Antibody Fv variants against ferrous iron transport protein A

A loop phenylalanine, flanked by proline and glycine, was the only aromatic residue in the site examined on ferrous iron transport protein A from Neobittarella massiliensis. All structures and binding outcomes here were computed, not measured.

Target sequence: MRAKELPARTLRDLRPGQSGRVGEVGGSGPLRTRLLELGLTPGVRVLVKKVAPFGDPIEISLRGYVLSLRKSQAQEITLAGR

Starting Fv: VH: QVQLQESGPGLVKPSETLSLTCTVSGGSISSGGVYWGWIRQPPGKGLEWIGSIDYDGTAYYNPSLKSRVTISVDTSKNQFSLKMNSMTAADTAVYYCARQETVPVGGGRGPRTSGFDYWGQGTLVTVSS VL: QSALTQPPSVSGAPGQRVAISCTGSSAFAGEPFEVHWYQQLPRTAPKLLIYGNSNRASGVPDRFSGSQSGTSASLVITGLQPEDEADYFCQSGDPSQNVLVFGTGTKVTVL

A model of the two together, with the target as the first chain:
């Protein structure tokens, strides 16, 4: 069986050095509102820069600035096709 | 392959500052997705993570030690360093440097770690008056 | 408090199976539990055996295996050999406390 890397479906699935565009922002009301306020809005390009040594959080770059997300937050953000 | 070697004094007086350096060879310290760590082991006891740093200078410290520890990196020398202030007898230990990757081991389900895959031989630091 | 508890010692005769448990404190319950295992022979540096719960590091014999369920992990050594007499440590990260934690350590004695 060929072992293939699974396609990234959410921001959580990106590896350090990979980028993608935000598709939909999920989550419950307060979480969703906070993610949108941080600039994680549909169409924005996000680059995953690194992961903390604990495996979480991830450091991402978007809109010319850097912020940290927990994997639980990142999994609520789907990636657009291209 | 990647090799790590600790260097520094083996004897430190109480209240003084420990200064250790880890030299990386067979690979570059400027590797993305890699953390360079310090771990210590008191004689006959277990392992304690002190802290880790990546090549851009982002450092993380064990909360129990954070107030007196600084880790730094010198990419031009392919080295990273540990300073620990206010040494006491309880700090007597073998000090190791080690490397950890944080890139996924396959699949696109996000980052995972690989543990500390390369270790130095360790250097005994004794704190004695 | 983030802690990983191991039995202080286990023993077996050559050829037998031994298992070493690694149990995370309640601080690990809300996070993915990913455990690495290290062997430390006397007067040597630790050596990575198993990473990511069940993946053997390069050069590690297949008689070493790892597994994980909930906040517990296990290292199993089958076909125990005299050279397996060593200390064994588990290790995980606790992102909620921003700490890497090593287990309390287990001495394996070959009878």
């Amino acid at each position: 069986m060929r072992a293939k890397e699974l396609p990234a479906r959410t921001l959580r699935d990106l590896r350090p050095g990979q980028s993608g565009r935000v598709g939909e922002v999920g989550g419950s009301g307060p979480l969703r509102t906070r993610l949108l306020e941080l600039g994680l809005t549909p169409g924005v390009r996000v680059l995953v820069k690194k992961v903390a040594p604990f495996g979480d959080p991830i450091e991402i770059s978007l809109r010319g600035y850097v912020l940290s997300l927990r994997k639980s937050q990142a999994q609520e953000i789907t990636l657009a096709g291209r | 392959q990647v090799q790590l070697q600790e260097s520094g004094p083996g004897l430190v007086k109480p209240s003084e500052t420990l200064s250790l350096t880890c030299t990386v060879s067979g690979g570059s310290i400027s590797s993305g997705g890699v953390y360079w760590g310090w771990i210590r082991q008191p004689p006959g006891k277990g392992l304690e993570w002190i802290g880790s740093i990546d090549y851009d200078g982002t450092a993380y410290y064990n909360p129990s030690l954070k107030s007196r520890v600084t880790i730094s990196v010198d990419t031009s020398k392919n080295q990273f360093s540990l300073k620990m202030n206010s040494m006491t007898a309880a700090d007597t230990a073998v000090y190791y440097c080690a490397r950890q990757e944080t890139v996924p081991v396959g699949g696109g389900r996000g980052p995972r770690t690989s543990g500390f895959d390369y270790w130095g031989q360790g250097t005994l630091v004794t704190v004695s008056s | 408090q983030s802690a990983l508890t191991q039995p202080p010692s286990v023993s077996g005769a050559p050829g037998q199976r031994v298992a070493i448990s690694c149990t995370g404190s309640s601080a690990f319950a809300g996070e993915p539990f990913e455990v690495h295992w290290y062997q430390q022979l006397p007067r040597t540096a630790p050596k990575l055996l198993i990473y990511g719960n069940s993946n053997r590091a390069s050069g590690v014999p297949d008689r070493f295996s790892g597994s994980q369920s909930g906040t517990s992990a296990s290292l199993v050594i089958t076909g125990l050999q005299p050279e397996d007499e060593a200390d064994y440590f588990c290790q995980s990260g606790d992102p909620s406390q921003n700490v890497l934690v090593f287990g309390t350590g287990t001495k394996v004695t070959v009878l």

H: and L: mark the binder's heavy and light chains, each numbered sequentially, and unprefixed residues belong to the target. Each candidate was made from, and compared with, the reference, meaning the best design up to that point.

The first candidate was H:Y35->M / H:G107->D. In CDR-H1, H:Y35 hydrogen-bonded to the V51 backbone and lay against A52 and P53, while H:G107 in CDR-H3 grazed L6. Predicted affinity fell. Methionine kept only the P53 contact, and aspartate still just brushed L6. The lost hydrogen bond and flat ring were plausible causes.

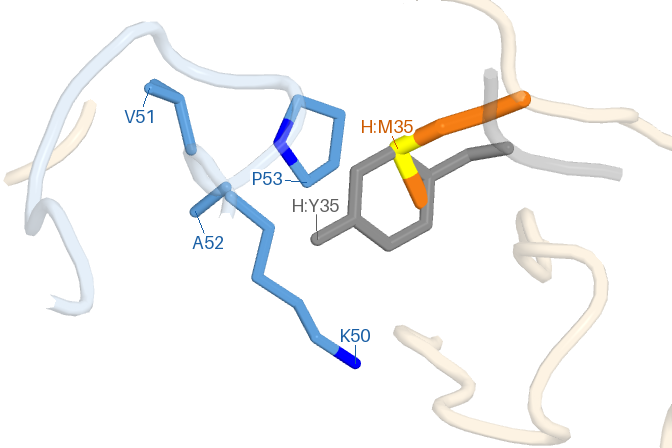
H:Y35->M beside K50, V51, A52 and P53, with the old side chain gray, the new one orange and target residues blue. Only one of the repeated predictions is pictured each time, with dashes for its possible hydrogen bonds; some don't hold up in repeat predictions, and the text doesn't count them.

H:P104->A / H:G108->L / H:R109->Q altered CDR-H3, where the proline touched R15, the glycine skimmed L6, and the arginine met L6 and made a backbone hydrogen bond to R12. This candidate was predicted to bind far worse, with no reliable placement on the target. Replacing proline and glycine together may have disturbed the loop's shape.

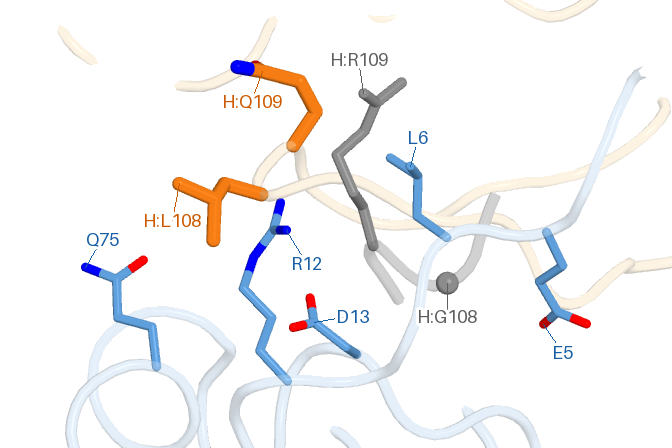
H:R109->Q / H:G108->L overlaid on the reference pose near L6, R12 and D13.

H:Y35->I / H:Q100->M replaced the tyrosine bonded to V51 and a CDR-H3 glutamine at the edge of P53. The pair was predicted to be severely damaging, and the binding mode became uncertain. Isoleucine's side chain cannot donate a hydrogen bond, which may have contributed.

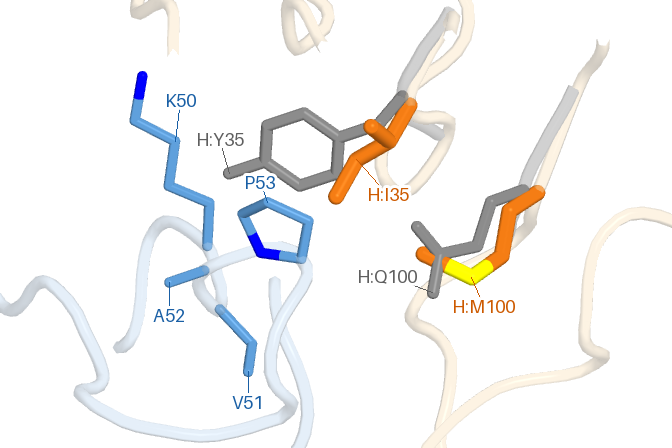
H:Y35->I / H:Q100->M overlaid on the reference pose near V51, A52 and P53.

In H:P111->L / L:D94->E, the CDR-H3 proline had nestled against V51, I58 and K71, and the CDR-L3 aspartate had glanced off F54. The candidate ranked lower. Leucine kept a backbone hydrogen bond to K71 but lay against R15 and P16, while glutamate stayed marginal. The pose shifted and L:L100 lost P53, suggesting a disturbance beyond the changed positions.

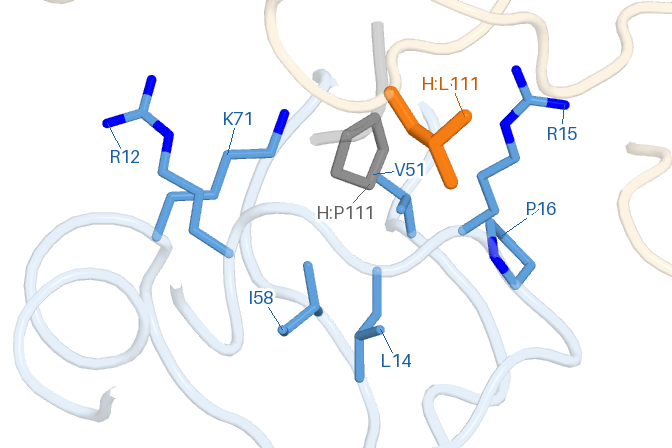
H:P111->L among R15, P16, V51, I58 and K71.

H:Y35->R / L:E31->K put positive charges in place of the tyrosine over P53 and a CDR-L1 glutamate near the like-charged D56. Predicted affinity fell sharply, and no dependable complex emerged. Repulsion from nearby K50 and R70 might have outweighed any attraction to D56.

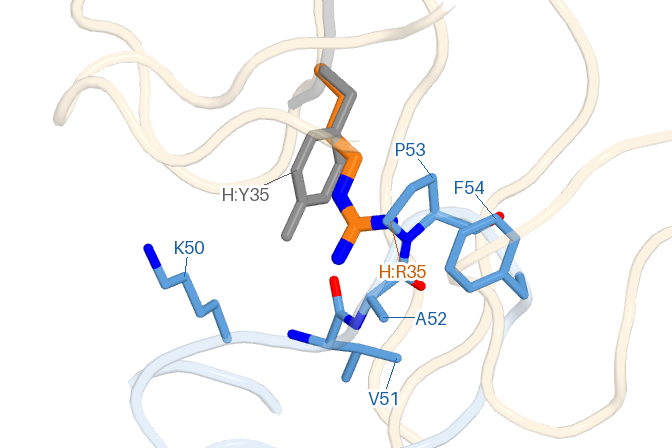
H:Y35->R overlaid on the reference pose near K50, V51 and P53.

H:Y35->I / H:T58->A / H:Y60->I combined the tyrosine replacement with changes in CDR-H2, where H:T58 hydrogen-bonded to K50 and H:Y60 covered A52, P53 and F54. It ranked far lower and could not be placed reliably. Losing two rings and two hydrogen bonds probably left this target loop poorly supported.

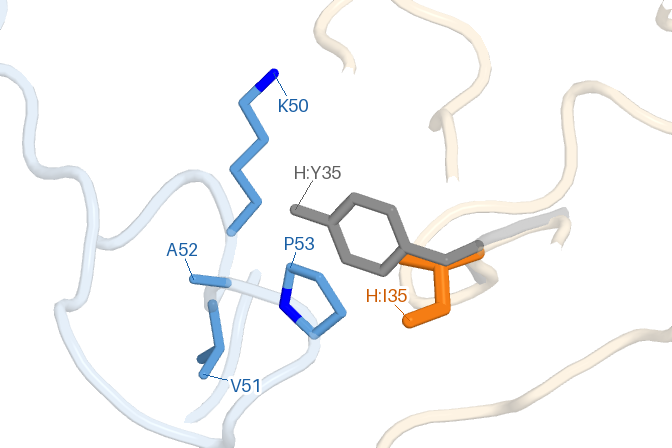
H:Y35->I overlaid on the reference pose beside K50 through P53.

H:Y35->E changed only the tyrosine contacting V51, A52 and P53. It was predicted to diminish binding greatly, leaving the pose unresolved. This isolated the position's importance: a carboxylate presumably could neither donate to the V51 backbone nor cover its nonpolar neighbors, even with K50 nearby.

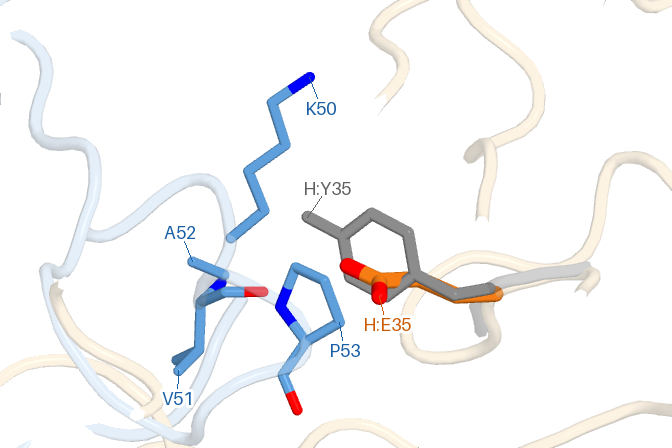
H:Y35->E overlaid on the reference pose beside K50 through P53.

H:D56->Y / H:P111->I / L:S96->H replaced an aspartate salt-bridged to K50, the proline against V51, and a serine without lasting contact. The candidate was predicted to bind much worse and had no trustworthy pose. The missing salt bridge or a reshaped CDR-H3 could have been responsible.

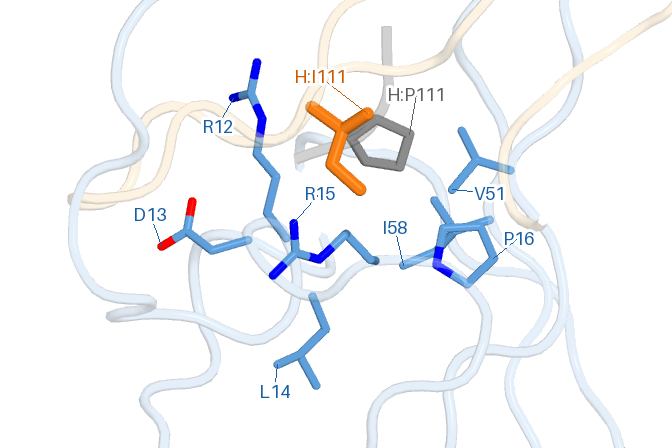
H:P111->I near R15, P16, V51 and I58.

L:P95->V / L:N98->Q lay in CDR-L3. Both old residues touched F54, and the proline also met D56 and made a backbone hydrogen bond to R70. Predicted affinity rose, making this the reference. Valine kept only D56 and glutamine kept F54, but L:E31 gained a salt bridge with R70, H:T102 reached V51, and H:P111 reached P16. The benefit seemed to come from resettling elsewhere.

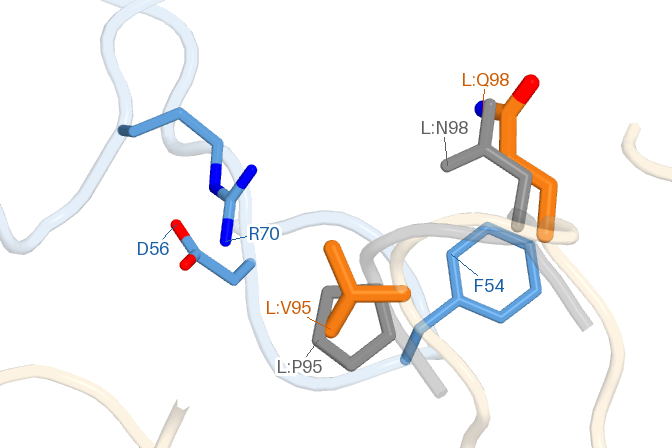
L:P95->V / L:N98->Q with F54, D56 and R70.

H:R109->K / L:E31->N changed two residues now in salt bridges, with D13 and R70 respectively. The combination was predicted to be damaging. Lysine held no stable contact, asparagine merely brushed R70, and H:Y60 lost A52. Both bridges vanished, a likely cause, even though lysine retained the positive charge.

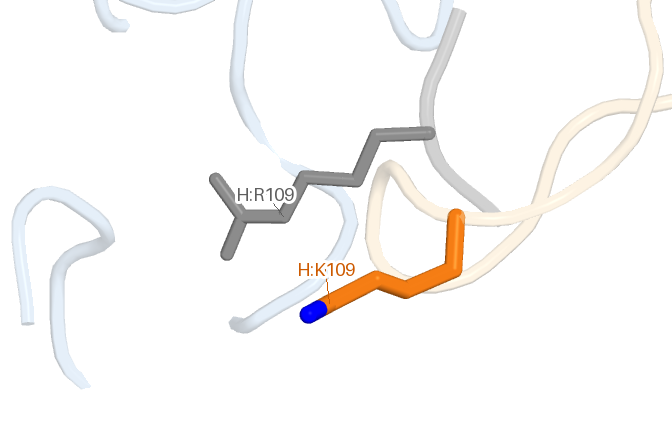
H:R109->K, with the old binder overlaid on the new pose and no target residue close enough to draw.

H:Y35->L / H:P111->Y exchanged the tyrosine along V51, A52 and P53 and the proline touching P16, V51 and K71. This ranked far lower, without a credible binding mode. Leucine lacked the ring and hydrogen-bond donor, and the new tyrosine may have been too bulky.

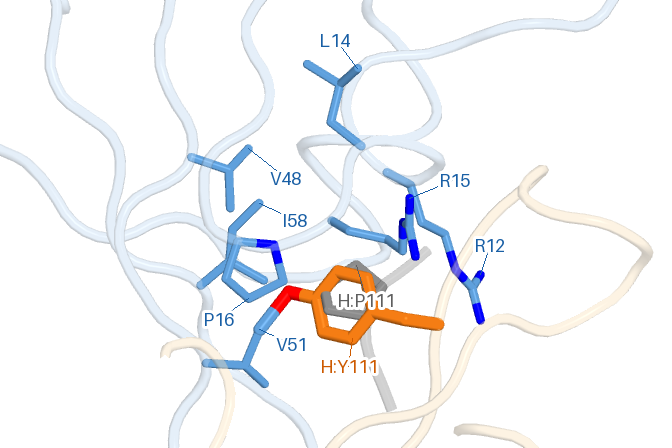
H:P111->Y near R15, P16, V51 and I58.

H:P111->E tested that proline, with its P16, V51 and K71 contacts, alone. It was predicted to be tolerated, ranking about level, and the reference stayed. Glutamate lay against R15 and P16 and retained the backbone bond to K71. Proline was thus dispensable, and the basic surroundings may have suited an acid better than the hydrophobic replacements.

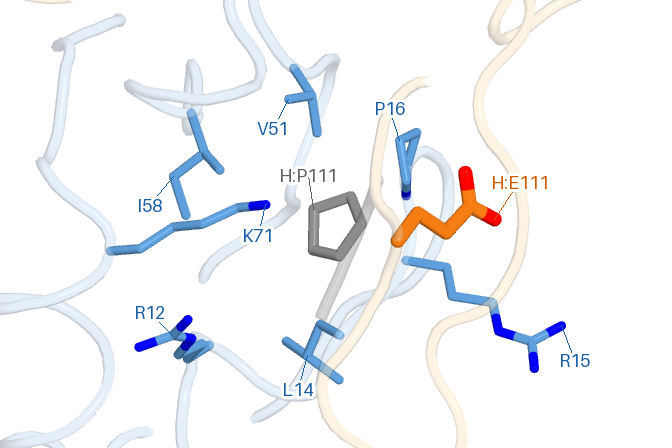
H:P111->E among R15, P16, V51 and K71.

L:G93->L / L:V95->Y / L:L100->W enlarged three CDR-L3 residues: a glycine without persistent contact, the valine at D56, and the leucine against P53 and F54. The changes were predicted to diminish binding drastically, and placement became unreliable. Together they probably crowded the space around F54.

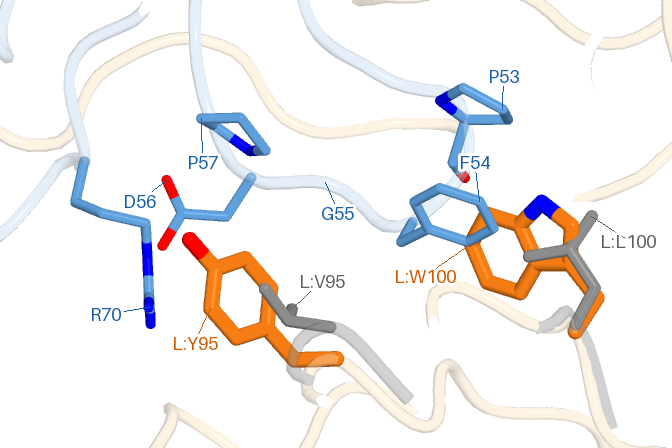
L:V95->Y / L:L100->W overlaid on the reference pose near P53, F54 and D56.

H:Y35->W / L:G93->A changed the tyrosine bonded to V51 and the same noncontacting glycine. The pair was predicted to boost binding and became the reference. Tryptophan kept the V51 backbone bond and covered K50 through P53, and alanine reached F54, although H:P111 stopped resting against K71. A broader ring with a donor and a gap-filling methyl could each have helped.

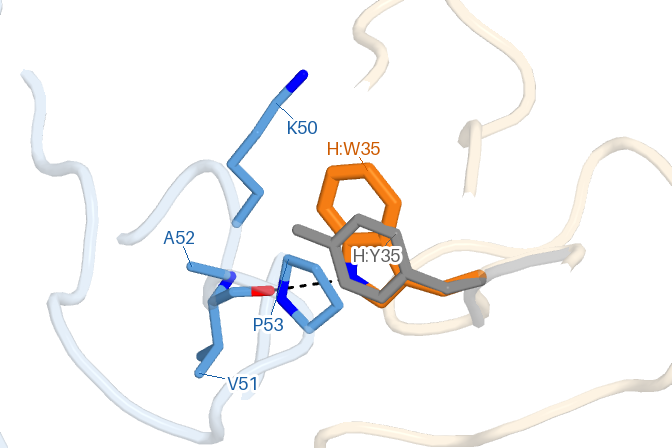
H:Y35->W beside K50 through P53, with the old binder overlaid on the new pose.

H:G106->P replaced a CDR-H3 glycine that had no regular target partner. It was predicted to be advantageous and was carried forward. Proline only grazed A3 and K4, but H:G107 and H:G108 formed backbone-to-backbone hydrogen bonds with K4 and L6. H:P104 gained E5, while H:T102 lost V51. Proline likely stiffened the loop into a shape that paired with the target's N-terminal segment.

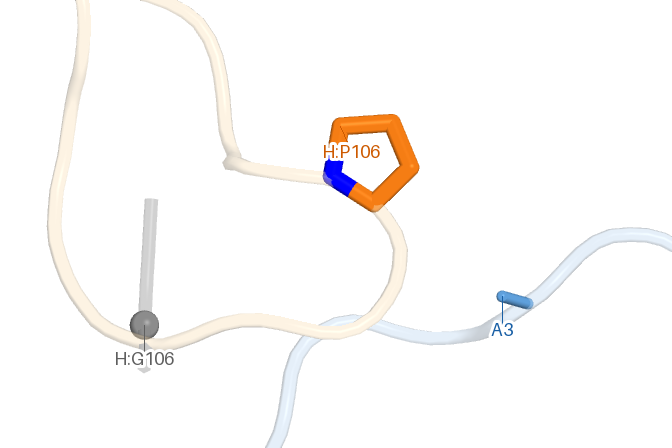
H:G106->P near A3, with the old binder overlaid on the new pose.

H:R109->M removed an arginine that touched L6, D13 and the like-charged R9 and hydrogen-bonded to the P7 backbone. Predicted affinity fell. Methionine only skimmed R12 and D13, and the backbone bonds to K4 and L6 disappeared. The arginine's long, hydrogen-bonding side chain had apparently anchored the loop.

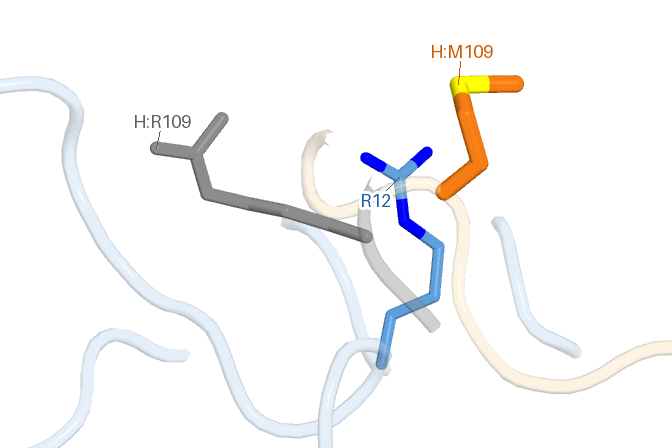
H:R109->M near R12, with the old binder overlaid on the new pose.

H:G32->I / H:T102->N / H:P104->T changed a CDR-H1 glycine without steady contact, a threonine touching P16, and the proline against E5 and R15. The candidate was predicted to bind better and became the reference. Isoleucine took over P16, while asparagine met V51 and bonded to the A52 backbone. Threonine kept E5 and R15 and bonded to the M1 and A3 backbones, plausibly helped by an amide hydrogen that proline lacks. H:E101 gained a salt bridge with R2, and the H:R109 and H:G110 backbones bonded to E5. These gains presumably outweighed a lost bond between H:Q100 and P53.

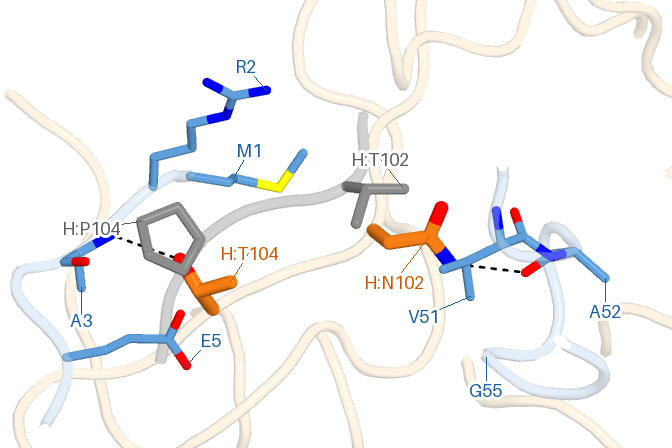
H:P104->T / H:T102->N with M1, A3, E5, V51 and A52.

H:Y60->W / H:N102->H / H:S114->T altered the tyrosine over A52, P53 and F54, the asparagine bonded to A52, and a CDR-H3 serine bonded to P53. Predicted affinity was about unchanged, so the reference stood. Tryptophan added P57, histidine bonded to the V51 backbone instead and touched P53, and threonine preserved the serine's contacts. H:T113 traded its F54 hydrogen bond for packing, H:T104 lost R15, and H:P111 lost V51. Gains and losses seemed to cancel.

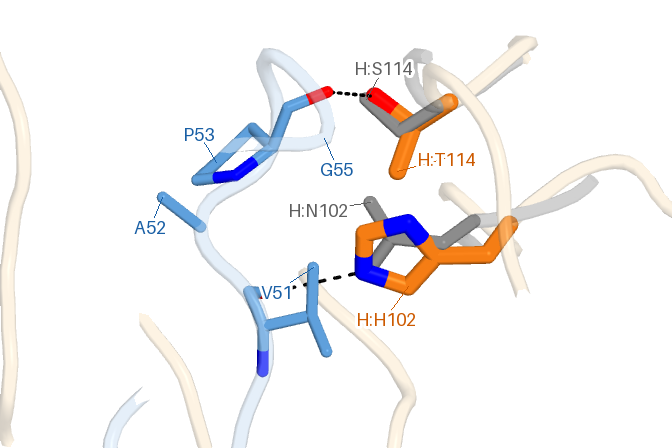
H:N102->H / H:S114->T beside V51, A52, P53 and G55.

The best design carried H:G32->I / H:Y35->W / H:T102->N / H:P104->T / H:G106->P / L:G93->A / L:P95->V / L:N98->Q. It was predicted to bind far better than the start, with a confidently modelled interface.

Final Fv: VH: QVQLQESGPGLVKPSETLSLTCTVSGGSISSIGVWWGWIRQPPGKGLEWIGSIDYDGTAYYNPSLKSRVTISVDTSKNQFSLKMNSMTAADTAVYYCARQENVTVPGGRGPRTSGFDYWGQGTLVTVSS VL: QSALTQPPSVSGAPGQRVAISCTGSSAFAGEPFEVHWYQQLPRTAPKLLIYGNSNRASGVPDRFSGSQSGTSASLVITGLQPEDEADYFCQSADVSQQVLVFGTGTKVTVL

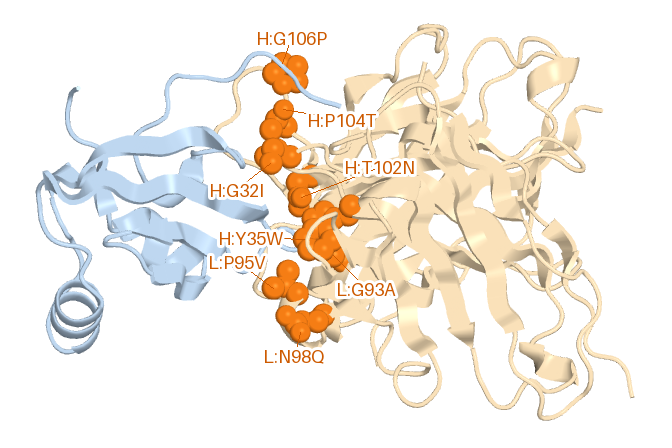
The final complex, with the target pale blue, the binder pale orange and side chains differing from the start as orange spheres.

Overall, the predictions favored a close grip on K50 through F54. H:35 called for an aromatic able to donate a hydrogen bond to the V51 backbone, and every candidate with an aliphatic or charged residue there ranked lower. The best design held K50 with acidic H:D54 and H:D56 and the hydroxyl of H:T58. It surrounded F54 with aromatic H:W49 and H:Y60 and the smaller L:A93, L:Q98 and L:L100, where several bulky replacements at once fared poorly.

The predictions also favored pairing CDR-H3 with the target's N-terminal segment, using proline at H:106, arginine at H:109, and the backbones of H:T104, H:G107 and H:G108. Hydrophobic H:I32 at P16, polar H:N102 at A52 and acidic H:E101 at R2 accompanied a gain, though none was tested alone. Proline or glutamate suited H:111. Large hydrophobic residues there, and changes that removed salt bridges, appeared only in lower-ranking combinations and looked best avoided.